Substitutions in a minibinder against viral NrdC thioredoxin

The starting design was a helical minibinder of 67 residues, modelled with its first and third helices against NrdC, a viral thioredoxin.

Target sequence: MLEVYGFDPLELECKPCLNAKRLLDVRGVNYVFLPIAKISKTEEHKVNKADLTRRAKEHGVVVTSMPQVFADGEYIGGFEELKMWVDANA

Starting design: QKLSPLEARRRRTAVGQFIAKEMLAGVPDKVIFERARQMLKESGIPSPRRVARRLMRKVARGRARLQ

The predicted pose of the binder on its target:
């Protein structure tokens, strides 16, 4: 199960975030998209941001870009790392 | 002594993480820049001063967008 944290497309266009969703959709890989936003701070956005920050810190990572991807709870990186993961596992 | 695109990306990502952690620790930007520049030079990244400056801006922007 993949978890993809990314900017909410209704607030901010994030091409790597959209490309990650497209790749996974085309390859038929199951994933959950977890939107984060700076301006529209819904409860979902707040929870997702807090969870991402905590989980990244547990892996020694400071989040500075999107997307951020976890596979079965394990941190794999951003979009380029996701592409490599899909090639190896799908 | 040519770096693969993947290896070059990994090295730049590592320096970006170093920059982010130093900024969180309150280290002055001037000090972070010089350390990052040296790390890039030692890693074989061409134009280490330009790349270090770009990474400093990118990390600062990313942190601001996520705040």
């Amino acid at each position: 199960m993949l978890e993809v944290y990314g900017f909410d497309p209704l607030e901010l266009e994030c091409k790597p975030c959209l490309n990650a969703k497209r790749l996974l959709d085309v390859r038929g890989v199951n994933y959950v998209f977890l939107p984060i936003a700076k301006i529209s701070k819904t409860e979902e956005h707040k929870v997702n941001k807090a969870d991402l920050t905590r989980r990244a810190k547990e892996h020694g990572v400071v989040v500075t870009s999107m997307p951020q991807v976890f596979a079965d709870g394990e941190y794999i990186g951003g979009f380029e790392e996701l592409k490599m993961w899909v090639d190896a596992n799908a | 002594q040519k770096l693969s695109p993947l290896e070059a990306r990994r090295r730049r990502t590592a320096v970006g993480q170093f920059i982010a952690k130093e900024m969180l620790a309150g280290v002055p930007d001037k000090v972070i820049f010089e350390r990052a520049r040296q790390m890039l030079k030692e890693s074989g990244i061409p134009s280490p001063r330009r790349v270090a400056r770009r990474l400093m801006r990118k990390v600062a922007r990313g942190r601001a967008r996520l705040q």

On binder helix 1, Leu6 lay against target Met84, while Arg9 touched target Glu80 and formed a salt bridge with Glu81. Further along, binder Gln17, Ala20, Lys21 and Leu24 gathered around the target loop from Gly60 to Val62. On helix 3, Arg65 leaned on target Phe7, and Leu66 sat among target Phe7, Val63, Thr64 and Met66. The nearby binder backbone hydrogen-bonded to target Lys38 and Lys49. All structures here were predicted, and every judgement of binding was computed from them rather than measured.

Each mutant was built on, and compared with, the best design so far, called the incumbent.

1. Q17M+R65V came out behind the starting design in the prediction. No reliable pose emerged. Methionine cannot make the hydrogen bond from binder Gln17 to the backbone of target Val62, and valine has less reach toward target Phe7 than arginine, so either substitution could have been responsible.

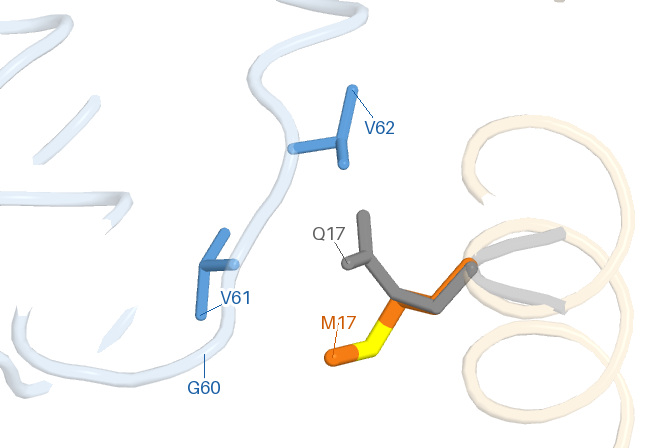
Q17M laid onto the earlier pose near target Gly60, Val61 and Val62, with the old side chain gray, the new one orange and target residues blue. Each close-up shows one of several predicted models, with close polar atoms joined by dashes; the description keeps to bonds found in a majority of the models.

2. E22L+L66Y was predicted to destabilize the complex. The mutant could not be placed with confidence. Binder Glu22 had made no steady target contact, whereas Leu66 had occupied a largely nonpolar pocket. Suspicion therefore fell on the bulk and hydroxyl of tyrosine, although it was never tested alone.

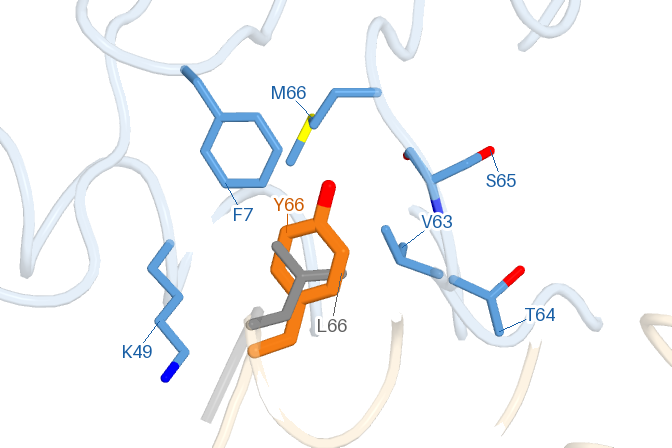
L66Y laid onto the earlier pose, among target Phe7, Lys49, Val63, Thr64 and Met66.

3. For R9H+R65D the predicted effect was positive, and this mutant became the incumbent. Binder His9 rested against target Glu80 and Glu81, with a hydrogen bond to Glu81 replacing the salt bridge. Binder Asp65 paired with target Lys38, which lost its bond to the backbone of binder Ala64. An acid plausibly suited that lysine better than arginine had, but its share of the gain was not isolated.

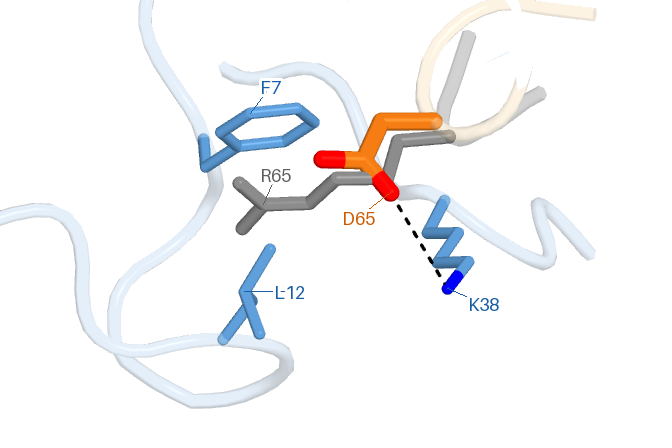
R65D with target Phe7, Leu12 and Lys38.

4. L24F+Q67Y was expected to hurt badly, and it gave no trustworthy pose. Binder Leu24 had lain against target Val62, while the terminal Gln67 had only grazed target Lys49. A ring at position 24 may have crowded the valine, though the tyrosine could not be cleared of blame.

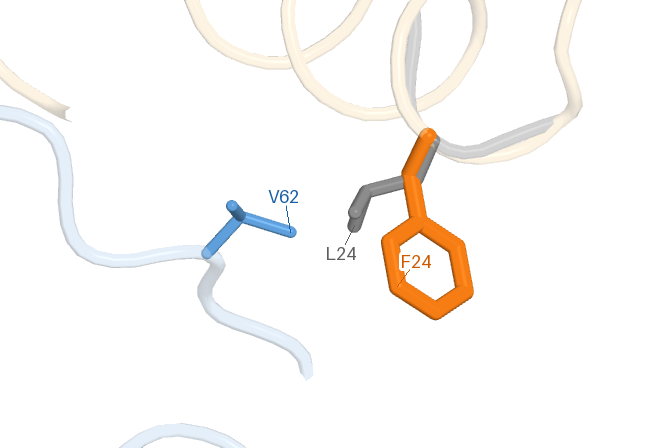
L24F laid onto the earlier pose beside target Val62.

5. L66F came out ahead in the prediction and was carried forward. The binder's new ring kept target Val63 and Met66 as neighbours but exchanged Phe7 and Thr64 for Lys49 and Leu52, and the residue's backbone hydrogen-bonded to Lys49. The pocket could apparently take a larger nonpolar side chain in a shifted position.

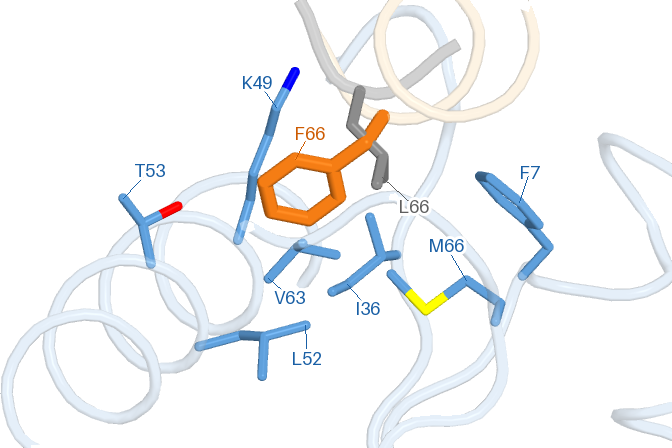
L66F among target Phe7, Lys49, Leu52, Val63 and Met66.

6. With K21Y+G62T the predicted effect was strongly negative. The binding mode became uncertain. Binder Lys21 had bonded to the backbone of target Gly60 while lying along Val62, a double role that tyrosine would probably fill poorly. Threonine also added bulk where binder Gly62 had skimmed target Thr64, so the cause remained open.

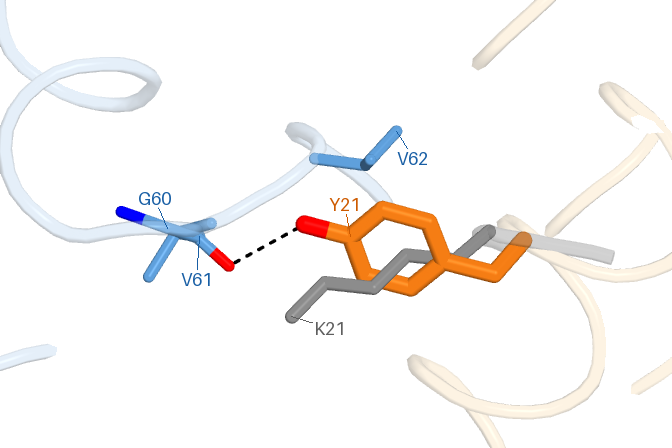
K21Y with target Gly60, Val61 and Val62.

7. R63L was predicted to stabilize the complex and joined the incumbent. On binder helix 3, Arg63 had only brushed target Val63 and Thr64, whereas leucine settled against Thr64. A compact nonpolar side chain probably made a better partner for the threonine's methyl group.

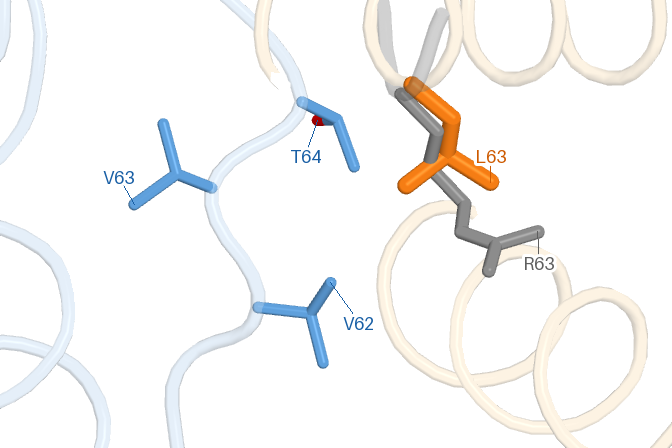
R63L beside target Val62, Val63 and Thr64.

8. L63F fell behind in the prediction. Binder Phe63 kept the contact with target Thr64 and reached Val62 as well, so the contacts did not explain the loss. Touching more of the target was no guarantee of a better fit.

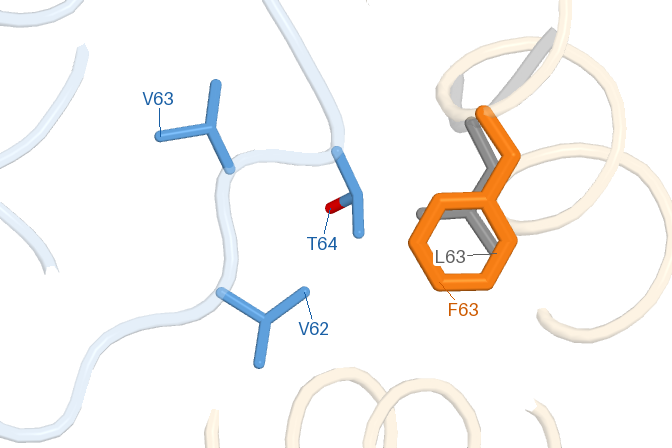
L63F beside target Val62, Val63 and Thr64.

9. The reversion H9R was expected to hurt. Binder Arg9 regained its salt bridge with target Glu81 and still touched Glu80, but lacked histidine's packing against Glu81. This isolated histidine as the preferred residue in this background, perhaps because a close fit mattered more than an exposed charge pair.

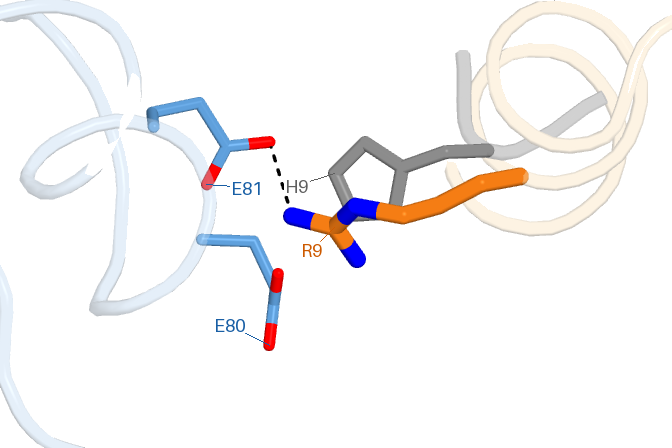
H9R with target Glu80 and Glu81.

10. Q67F left the prediction essentially level, and the incumbent stayed. Like glutamine, phenylalanine at the binder's terminus made only glancing contact with target Val62 and Val63. Binder Asp65 lost its salt bridge to target Lys38 and met target Leu12, while the backbone of binder Ala64 recovered its bond to Lys38. These shifts may have cancelled out.

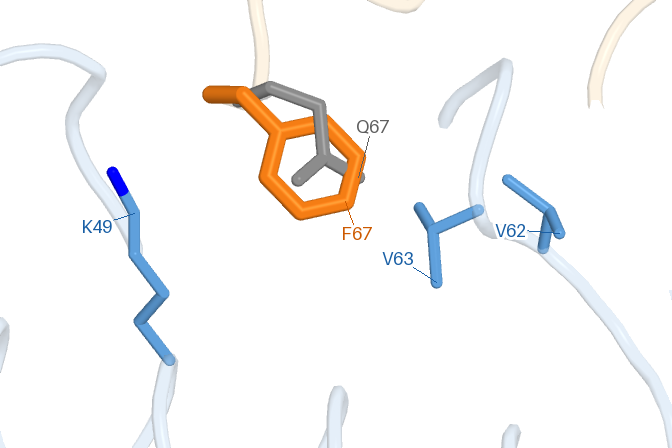
Q67F near target Lys49, Val62 and Val63.

11. L6M+F66L had a positive predicted effect, and both substitutions were kept. Binder Met6 touched target Glu81 as well as Met84. The restored Leu66 lay among target Phe7, Val63, Thr64, Ser65 and Met66. Binder Gln67 gained a hydrogen bond to the backbone of target Val63, while binder Asp65 lost contact with Phe7. Since phenylalanine had earlier beaten leucine, either methionine carried the gain or the preference at 66 had changed with its surroundings.

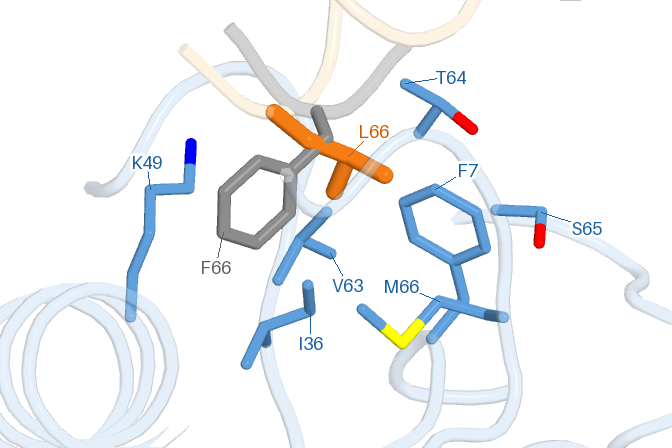
F66L among target Phe7, Lys49, Val63, Thr64, Ser65 and Met66.

12. Q17R was predicted to destabilize the complex severely. Binder Arg17 still touched target Val61, but it hydrogen-bonded to Tyr75 instead of the Val62 backbone, and binder Lys21 lost its packing against Val62. Glutamine seemed to have the length and bonding geometry to hold helix 1 against this loop.

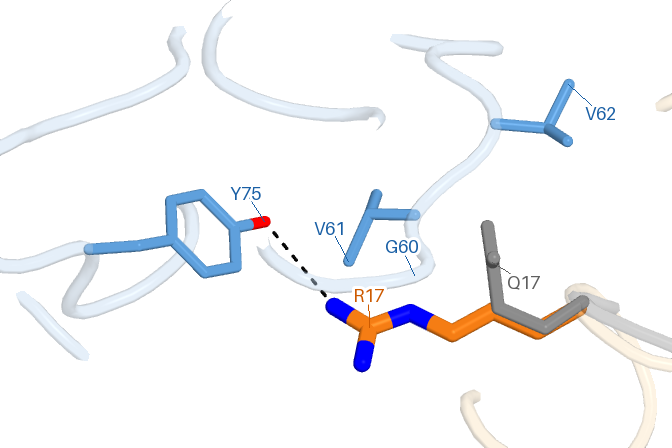
Q17R with target Gly60, Val61, Val62 and Tyr75.

13. The prediction put Q67R behind the incumbent. Binder Arg67 gave up the hydrogen bond to the backbone of target Val63 and merely grazed Lys49, a like charge. Binder Leu66 also lost target Ser65, suggesting that glutamine had helped to seat the end of the chain.

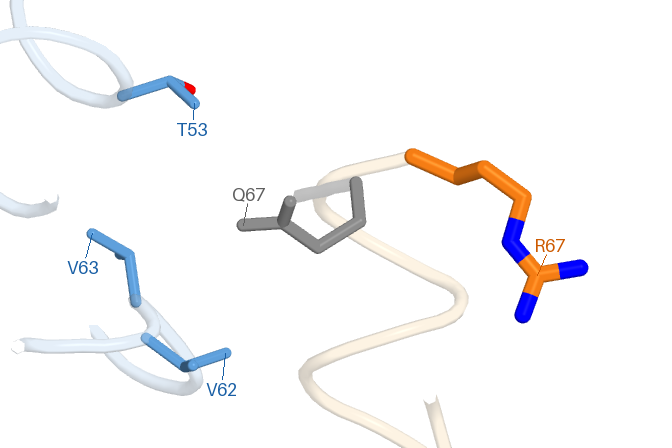
Q67R near target Thr53, Val62 and Val63.

14. M6W+D65A was predicted to be roughly neutral and was not kept. Binder Trp6 spread across target Glu80, Glu81 and Met84, while Ala65 still touched target Lys38 without a salt bridge. A gain may have offset a loss, or neither substitution mattered much.

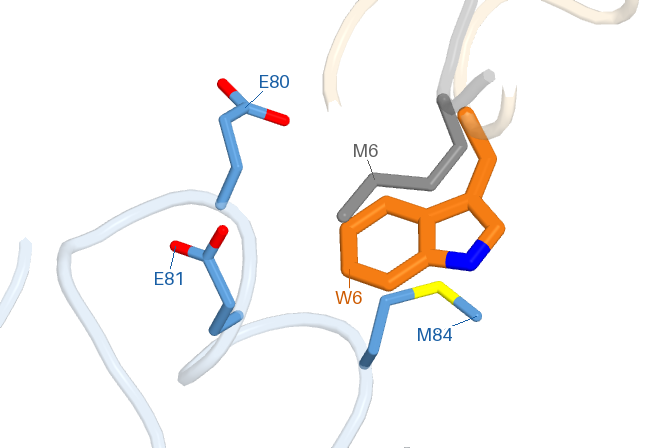
M6W with target Glu80, Glu81 and Met84.

15. Q17V came out far behind in the prediction, with no dependable pose. Valine could not supply the side-chain hydrogen bond from binder position 17 to the backbone of target Val62, and it is also a poorer helix former. The missing bond was the likeliest link among all the replacements tried there.

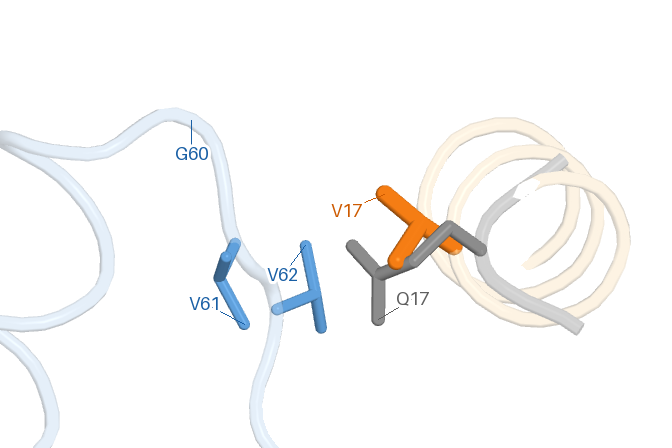
Q17V with target Gly60, Val61 and Val62.

16. For L63M+D65I the predicted effect was negative. Binder Met63 scarcely reached target Thr64, and Ile65 lay against target Phe7 and Lys38 with no charge to offer the lysine. Looser packing, the lost salt bridge or both could have accounted for the decline.

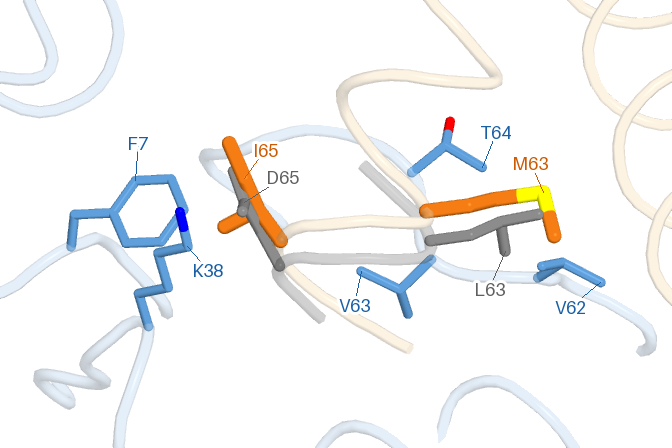
L63M+D65I with target Phe7, Lys38, Val62, Val63 and Thr64.

The best design overall was mutant 11, which differed from the start by L6M+R9H+R63L+R65D. It came out far ahead of the start in the prediction, with a confidently modelled interface.

Final design: QKLSPMEAHRRRTAVGQFIAKEMLAGVPDKVIFERARQMLKESGIPSPRRVARRLMRKVARGLADLQ

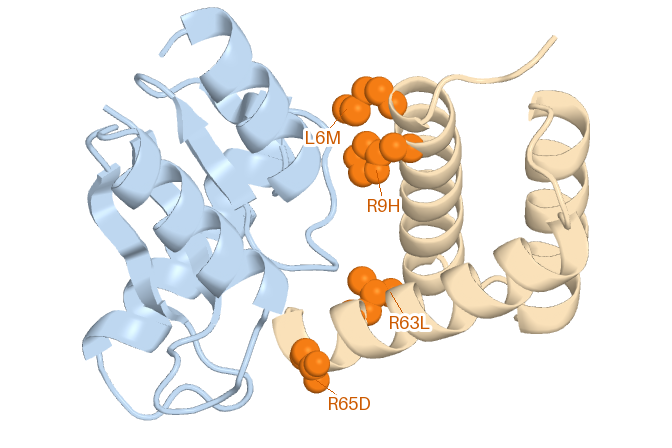
The whole final complex, with the target pale blue, the binder pale orange and the side chains that differ from the start as orange spheres.

The predictions favored a binder that gripped the target loop from Gly60 to Met66 through both nonpolar packing and hydrogen bonds to its backbone. On binder helix 1, that meant glutamine at 17 above all, with Ala20, Lys21 and Leu24 around target Val62. At the other end of the binder, they favored leucine at 63 against target Thr64, leucine or phenylalanine at 66 in the pocket by target Val63 and Met66, and glutamine at 67 near the Val63 backbone.

Away from the loop, histidine was preferred to arginine at binder position 9, facing target Glu80 and Glu81. A nonpolar residue at 6 against target Met84 and aspartate at 65 against target Lys38 belonged to the best design, though neither was tested alone. The predictions argued against replacing binder Gln17, against arginine or phenylalanine at 63, and against arginine at 67. Tyrosine at 21 or 66 and phenylalanine at 24 also looked unfavorable, on the weaker evidence of paired substitutions.